# Nanobody mutations against ribosomal silencing factor RsfS

Target, RsfS: MRDLAVAALEDAKGQDIQVIDLADRSSFADYMIIVSGTSTRQVKAMSDRLIDNVRAHGIRPLGVEGAREAEWILVDLADVVVHLMLPQTRAFYNLEKLWAAPPASRSLRA

Starting nanobody (VHH), numbered sequentially along the chain: QVQLQESGGGLVQAGGSLRLSCAASGSFSIVLVWGWYRQAPGKQRELLASISIEGIAAYADSVKDRFTISRDNAKNTVYLQINSLKPEDTAVYYCNSLAILESGTYRLYWGQGTQVTVSS

Folding the sequences together gives this model.
């Protein structure tokens, strides 16, 4: 699912695609993907492209939210949750920081 | 289903304060992030503040000195304290939320809005 979603977003010209591994932080999804679109039109188009692509592979999204204003569209693909956002909205909510591992320990030269 | 309901709006004189509330009800596991918006007549909707489940808040520059967002996770409620109100703060105020339902699915919800009117 993750790789299929990333490929679809790349094909739709999504910007700044970030994949966050949720395994240690959440039991609800395995990955969160965050991507930017340059306009609400592009955010909507990327969402439609993503949905069409996963459906072509026999996968039905569990939910699609936020398409009305398209400043922030959420597509729930079960193991993967995709956030499609305008850059200013993305920076404001900073969902990446919500799941980022804290820099709590120095890396040992392991 | 999850429903968001704003309250606490009303008519207030310039220089006054209001505390807006938004409560989530329905079948959900947790609210990860809350946001507050406003929309004045003839203007585009404006994102004002957000707060994460860990309590990390962000504010638009236009309001950061006068508005304070907070959340009560036990009550599934977000608040917006709006101080030193000006006539230009007159708008319909909306909350939204990123929530995880009991099924484990992620959903975005919007409230119906509450009117704030600031008279001179």
């Amino acid at each position: 699912m993750r790789d299929l979603a990333v490929a679809a977003l790349e094909d739709a010209k999504g910007q700044d695609i970030q994949v966050i591994d949720l395994a240690d932080r959440s039991s609800f999804a395995d990955y969160m993907i965050i991507v930017s679109g340059t306009s609400t039109r592009q955010v909507k188009a990327m969402s439609d492209r993503l949905i069409d692509n996963v459906r072509a592979h026999g996968i039905r999204p569990l939910g699609v939210e936020g398409a009305r204003e398209a400043e922030w569209i959420l597509v729930d693909l079960a193991d993967v949750v995709v956030h499609l956002m305008l850059p200013q909205t993305r920076a404001f909510y900073n969902l990446e920081k919500l799941w980022a591992a804290p820099p709590a320990s120095r890396s040992l030269r392991a | 289903q999850v429903q968001l309901q704003e309250s606490g709006g009303g008519l207030v004189q310039a220089g006054g304060s209001l505390r807006l509330s938004c409560a989530a009800s329905g079948s959900f596991s947790i609210v990860l992030v809350w946001g507050w918006y406003r929309q004045a007549p003839g203007k585009q909707r404006e994102l004002l503040a957000s707060i994460s489940i860990e309590g990390i808040a962000a504010y638009a520059d236009s309001v950061k000195d006068r508005f304070t967002i907070s959340r009560d996770n036990a009550k599934n409620t977000v608040y917006l304290q709006i101080n030193s109100l000006k006539p230009e703060d007159t708008a319909v105020y909306y909350c939204n939320s990123l929530a995880i339902l009991e099924s484990g699915t992620y959903r975005l919800y919007w409230g119906q809005g509450t009117q704030v009117t600031v008279s001179s």

All structures and outcomes below were computed with a structural model rather than measured, so they are plausible but unconfirmed predictions.

## Round 1: Y106G and L108E

The CDR3 mutations Y106G and L108E made the modelled interaction far weaker, and the starting design remained the reference. Binder Tyr106 had rested on target Leu74 and Val81, with a backbone hydrogen bond to Asp76, while binder Leu108 lay against target Glu65, Trp72 and Leu74. The variant could not be placed reliably. Removing hydrophobic side chains and putting a carboxylate near target Glu65 may both have hurt.

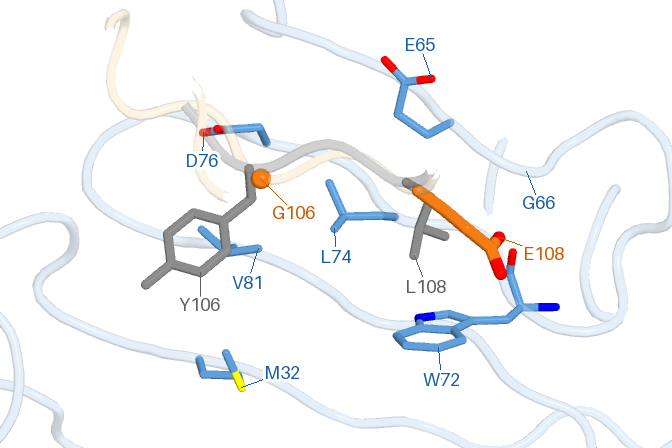
Y106G and L108E overlaid on the reference pose, with old side chains in gray, new ones in orange, and target residues including Glu65, Trp72, Leu74 and Val81 in blue. Each close-up shows one of several predicted models, with close polar atoms joined by dashes; the text follows the consensus of the predictions, so the two can differ.

## Round 2: E54D and A57T

In CDR2, E54D and A57T had a positive predicted effect, and the variant became the reference. Binder Asp54 only grazed target Leu98, as the longer glutamate had, and neither alanine nor threonine at position 57 made a lasting contact. The contacts did not explain the gain.

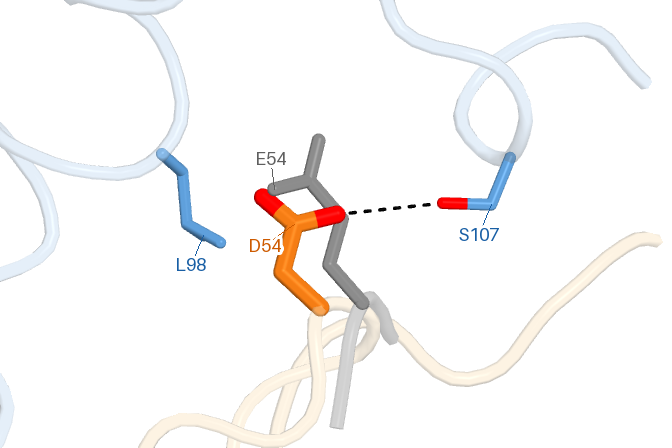
E54D beside target Leu98 and Ser107.

## Round 3: V33R

V33R, in CDR1, was far inferior to the reference by the score and was dropped. Binder Val33 had sat against target Tyr93, whereas the arginine variant had no dependable pose. A long, charged side chain was probably hard to accommodate on this largely nonpolar helical surface.

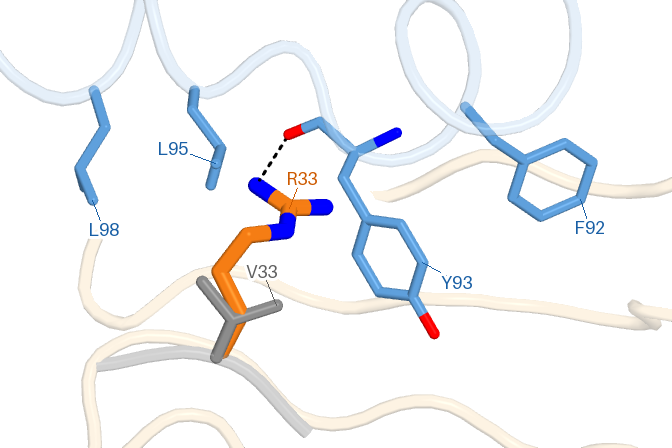
V33R with target Phe92, Tyr93, Leu95 and Leu98.

## Round 4: S29G, S50D, S103Y and G104R

Combining S29G in CDR1, S50D in CDR2, and S103Y and G104R in CDR3 had a strongly negative predicted effect, so none was kept. Binder Ser50 had been tucked against target Phe92 and Tyr93. The others were peripheral, with binder Ser29 brushing target Ala110, and binder Ser103 and Gly104 brushing target Phe28. No convincing complex emerged. Burying an aspartate against aromatic rings was a plausible cause, but S50D was not tested alone.

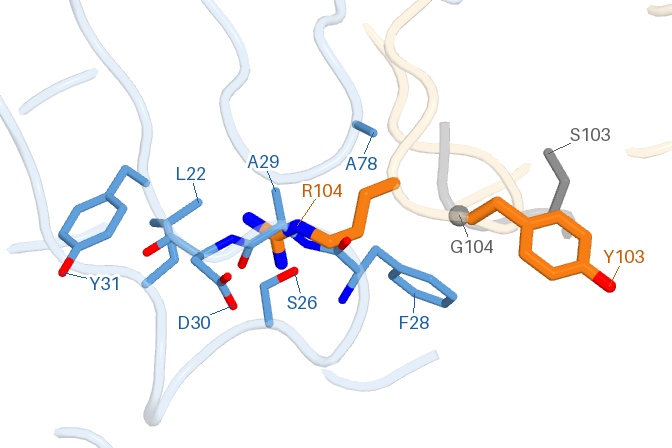
G104R and S103Y superimposed on the reference pose, near target Phe28, Ala29, Asp30 and Tyr31.

## Round 5: T105A

With T105A in CDR3, the modelled interaction got stronger, and the mutation was carried forward. Binder Thr105 had leaned on target Asp76, while the smaller alanine only skimmed Asp76 and Phe28. Binder Ile100 switched from target Phe28 to target Leu108, and binder Tyr106 left target Leu74. The loop may have settled more comfortably, though the contacts offered no clear reason for the gain.

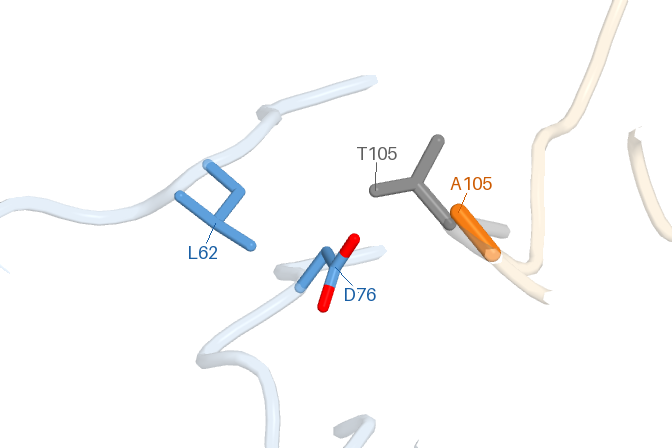
T105A near target Leu62 and Asp76.

## Round 6: S50F

The CDR2 mutation S50F left the modelled interaction much weaker, and the reference stood. Serine had fitted against target Phe92 and Tyr93, but with phenylalanine the binder found no reliable placement. Aromatic rings often pack well together, so the likely problem was a lack of room.

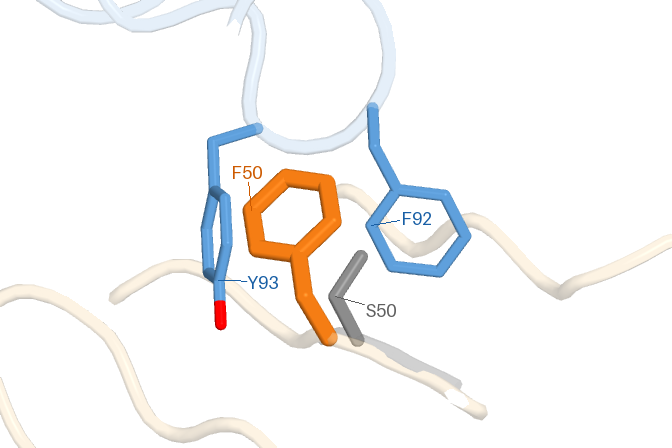
S50F facing target Phe92 and Tyr93.

## Round 7: S103N and Y106H

S103N and Y106H, both in CDR3, were together about level with the reference by the score and were not adopted. Binder residue 103 stayed in marginal contact with target Phe28. Binder Tyr106 had touched target Ala29, Met32, Val81 and Trp99; histidine instead met Leu74 and Val81 and hydrogen-bonded to Asp76 through its backbone. Binder Asp54 also gained a salt bridge to target Arg106. The gains and losses may have cancelled.

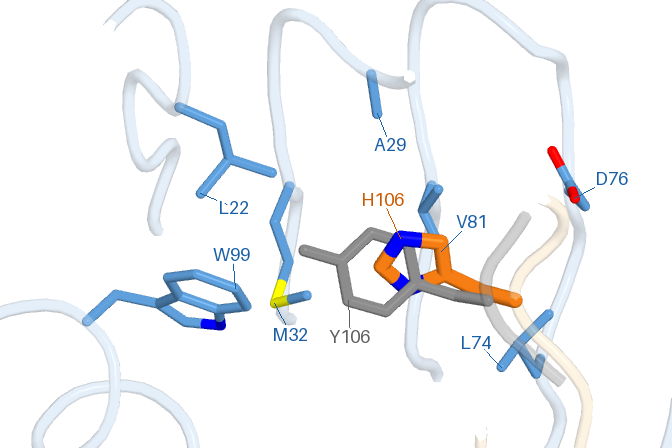
Y106H among target Ala29, Met32, Leu74, Asp76, Val81 and Trp99.

## Round 8: S29R, S50I, A58W and G104W

A variant carrying S29R, S50I, A58W and G104W, spread over all three CDRs, was far inferior by the score and was discarded. Binder Ser50 and Ala58 had both lain against target Phe92, with Ser50 also meeting target Tyr93. Binder Gly104 had grazed target Ser27 and Phe28, and binder Ser29 had no stable partner. The variant's pose was uncertain. Crowding around target Phe92 was a reasonable explanation, although no single mutation could be blamed.

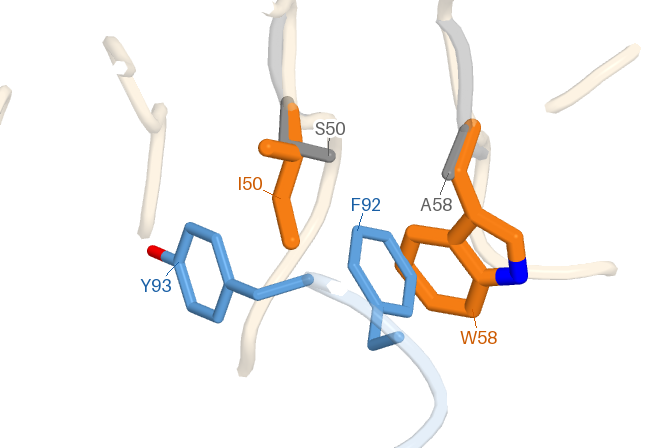
S50I and A58W overlaid on the reference pose beside target Phe92 and Tyr93.

## Round 9: S50T

The predicted effect of S50T in CDR2 was negative, so serine stayed. Threonine retained both the hydroxyl and the contacts with target Phe92 and Tyr93, adding only a methyl group. Alongside the much larger loss with phenylalanine, this suggested a tight space in which even a little extra bulk carried a cost.

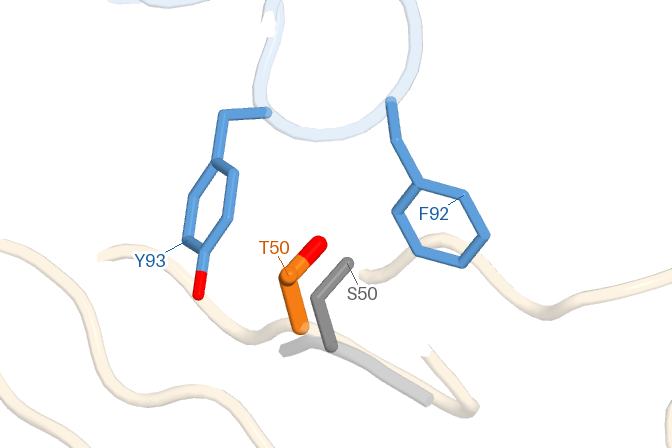
S50T next to target Phe92 and Tyr93.

## Round 10: L108W

L108W in CDR3 greatly weakened the modelled interaction and was set aside. Binder Leu108 had contacted target Glu65, Trp72 and Leu74; tryptophan kept Glu65 and Leu74 but traded Trp72 for Gly66. Other contacts shifted too, with binder Ile100 returning to target Phe28 and binder Tyr106 exchanging target Met32 for Leu74. The large indole probably could not sit where leucine had, against the target's strands.

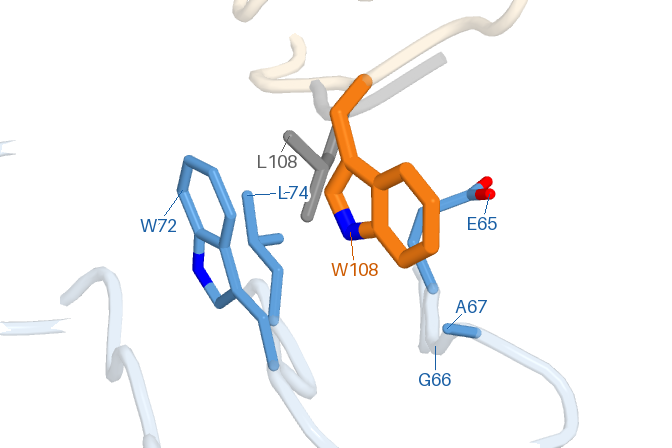
L108W with target Glu65, Gly66, Trp72 and Leu74.

## Round 11: Y106H

On its own, Y106H had a roughly neutral predicted effect, and the reference kept its tyrosine. As in round 7, this CDR3 residue gave up target Ala29, Met32 and Trp99, retained Val81, and gained Leu74 and a backbone hydrogen bond to Asp76. Binder Ile100 moved from target Leu108 to Phe28. The site appeared to accept either ring.

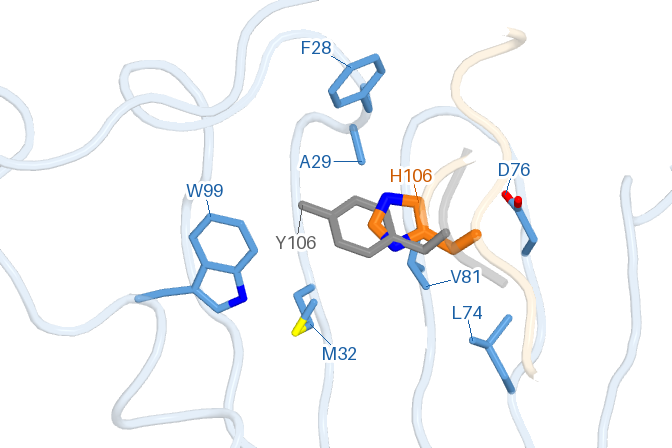
Y106H surrounded by target Phe28, Met32, Leu74, Asp76, Val81 and Trp99.

## Round 12: I100S

The modelled interaction was essentially unchanged by I100S in CDR3, which was not retained. Binder Ile100 had rested on target Leu108, whereas serine had no persistent contact. The binder's own Leu108 also lost touch with target Glu65. Since Ile100 had changed partners between designs, its hydrophobic packing probably contributed little.

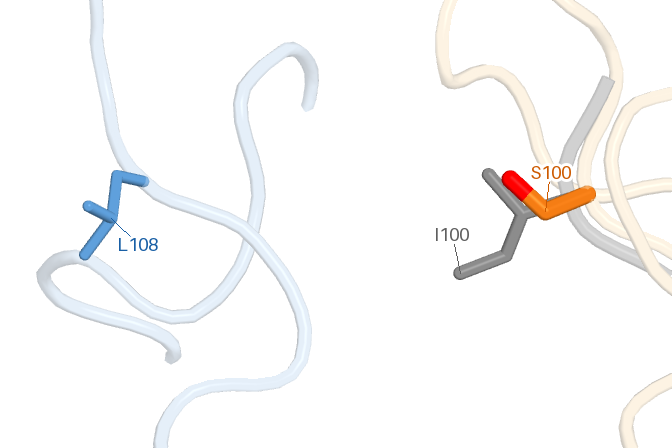
I100S near target Leu108.

## Round 13: R107I

By the score, R107I in CDR3 was comparable to the reference, which stayed in place. Binder Arg107 had formed salt bridges with target Glu65 and Asp76 and a hydrogen bond to the Leu62 backbone. Isoleucine merely brushed target Leu74. Among other shifts, binder Tyr109 picked up target Glu65 and binder Tyr106 regained target Leu74. The new packing may have compensated, or the salt bridges may have barely repaid the cost of shedding water.

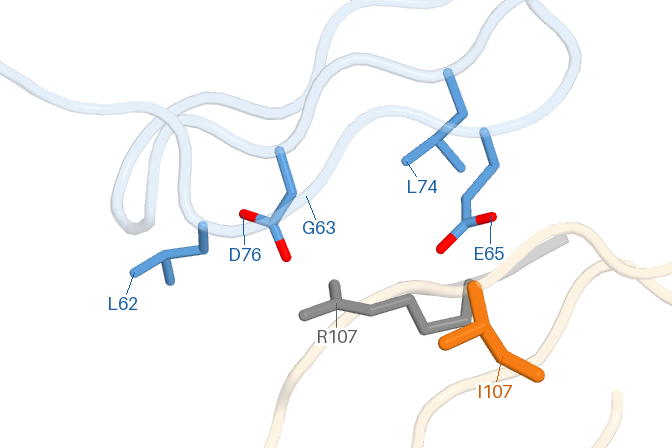
R107I beside target Leu62, Glu65, Leu74 and Asp76.

## Round 14: S103N

S103N alone made no appreciable difference to the modelled interaction and was left out. Both small polar residues at this CDR3 position made only glancing contact with target Phe28. The salt bridge between binder Asp54 and target Arg106 appeared as it had in round 7, again without an evident benefit.

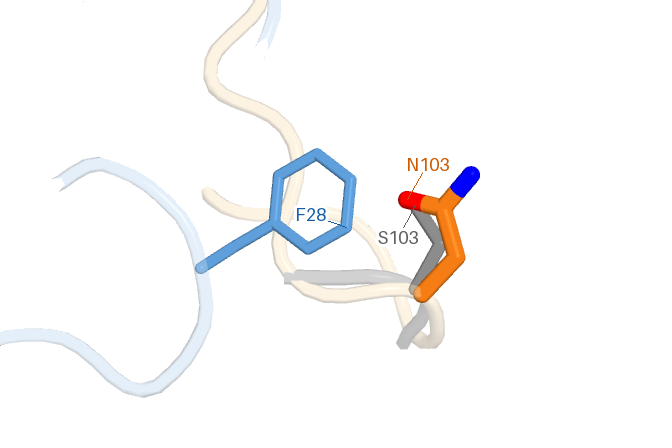
S103N next to target Phe28.

## Round 15: L32I

The CDR1 variant L32I was superior by the score and became the reference. Isoleucine lay against target Trp99 just as leucine had. New packing appeared elsewhere, between binder Ser52 and target Leu98 and between binder Leu98 and target Leu95. Moving the side-chain branch closer to the backbone may have seated the binder more snugly on the helical patch.

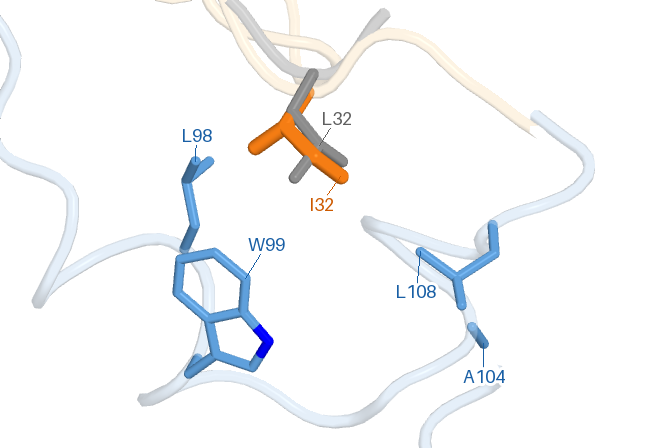
L32I with target Leu98, Trp99, Ala104 and Leu108.

## Round 16: V33I

For V33I in CDR1, the predicted effect was about neutral, and the reference was unchanged. Binder Val33 had touched target Tyr93 and Leu95, and isoleucine also reached target Leu98. However, binder Ile30 lost target Leu108 and binder Leu98 lost target Leu95, perhaps offsetting the gain. Unlike arginine, a slightly larger nonpolar residue was tolerated.

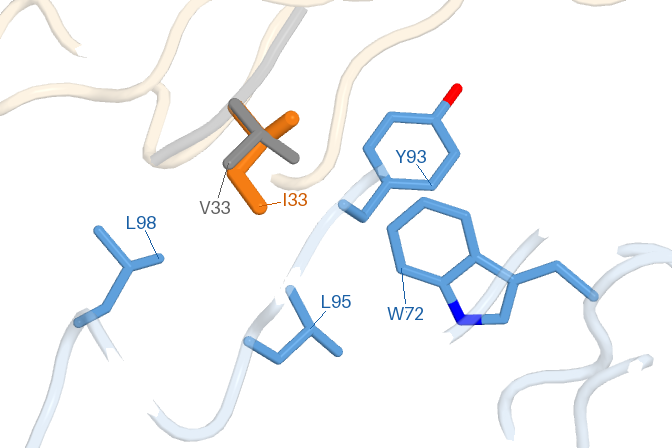
V33I among target Trp72, Tyr93, Leu95 and Leu98.

## Round 17: V33I, S52N, A58N and Y106M

Together, V33I in CDR1, S52N and A58N in CDR2, and Y106M in CDR3 strengthened the modelled interaction, and all four were kept. Binder Ile33 again reached target Leu98, with the same losses elsewhere as in round 16. Binder Asn52 preserved serine's contact with target Leu98. Binder Asn58 stayed against target Phe92, as alanine had, and added a hydrogen bond to its backbone.

Binder Tyr106 had most recently contacted target Leu22, Ser27, Met32, Val81 and Trp99, while methionine settled among Phe28, Met32, Leu74 and Trp99. The added hydrogen bond and the fit of a flexible side chain in a hydrophobic site may both have helped. V33I had been neutral alone and the others were not isolated, so the gain belonged to the combination.

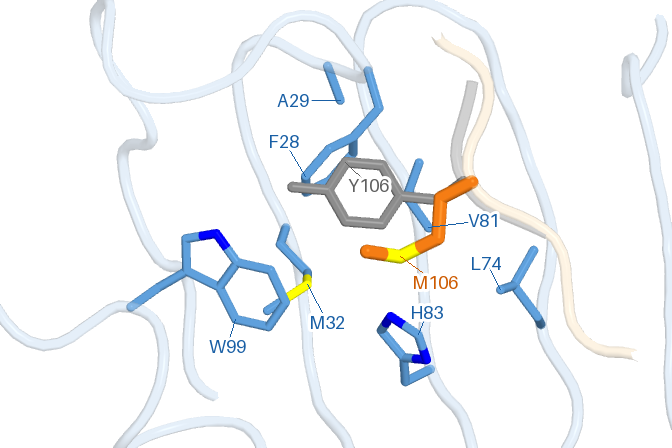
Y106M amid target Phe28, Met32, Leu74, Val81 and Trp99.

## The best design and what RsfS wants from a binder

The round 17 variant was the best overall and far superior to the starting nanobody by the score. It carried L32I, V33I, S52N, E54D, A57T, A58N, T105A and Y106M.

Final sequence: QVQLQESGGGLVQAGGSLRLSCAASGSFSIVIIWGWYRQAPGKQRELLASINIDGITNYADSVKDRFTISRDNAKNTVYLQINSLKPEDTAVYYCNSLAILESGAMRLYWGQGTQVTVSS

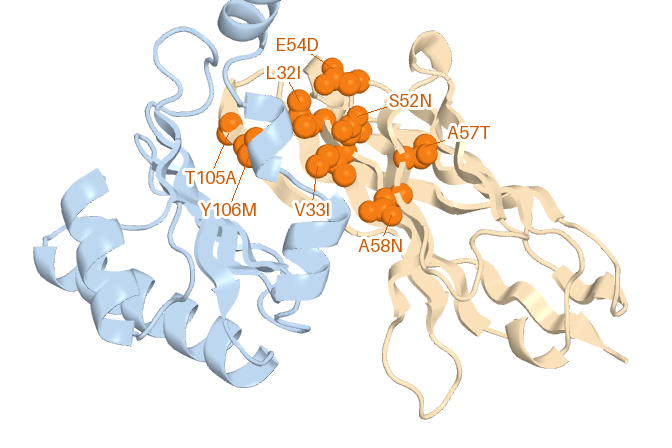
The final complex, with RsfS in pale blue, the nanobody in pale orange, and side chains that differ from the start as orange spheres.

The predictions favored a binder that covered both the target's helical patch and its neighboring strands. On the helical side, target Phe92 and Tyr93 were met by binder Leu47 and Ser50, with hydrogen bonds from binder Tyr37 and Asn96 to target Tyr93 and from binder Asn58 to the target Phe92 backbone. Serine was the best residue tried at binder position 50, and branched nonpolar side chains suited positions 32 and 33, with isoleucine preferred at 32.

On the strands, binder Leu98 lay against target Trp72 and His83, and binder Leu108 against target Trp72 and Leu74. Binder position 106 accepted tyrosine, histidine or, in combination, methionine, and alanine was preferred to threonine at 105. Framework Arg45, which was never varied, formed a salt bridge with target Glu71. Binder positions 100, 103 and 107 tolerated the single substitutions tried, even at the cost of Arg107's salt bridges.

The predictions argued against extra bulk at binder position 50, arginine at 33, tryptophan at 108, and glycine at 106 paired with glutamate at 108. Overall, they favored closely fitting, uncharged side chains against the target's aromatic and aliphatic residues.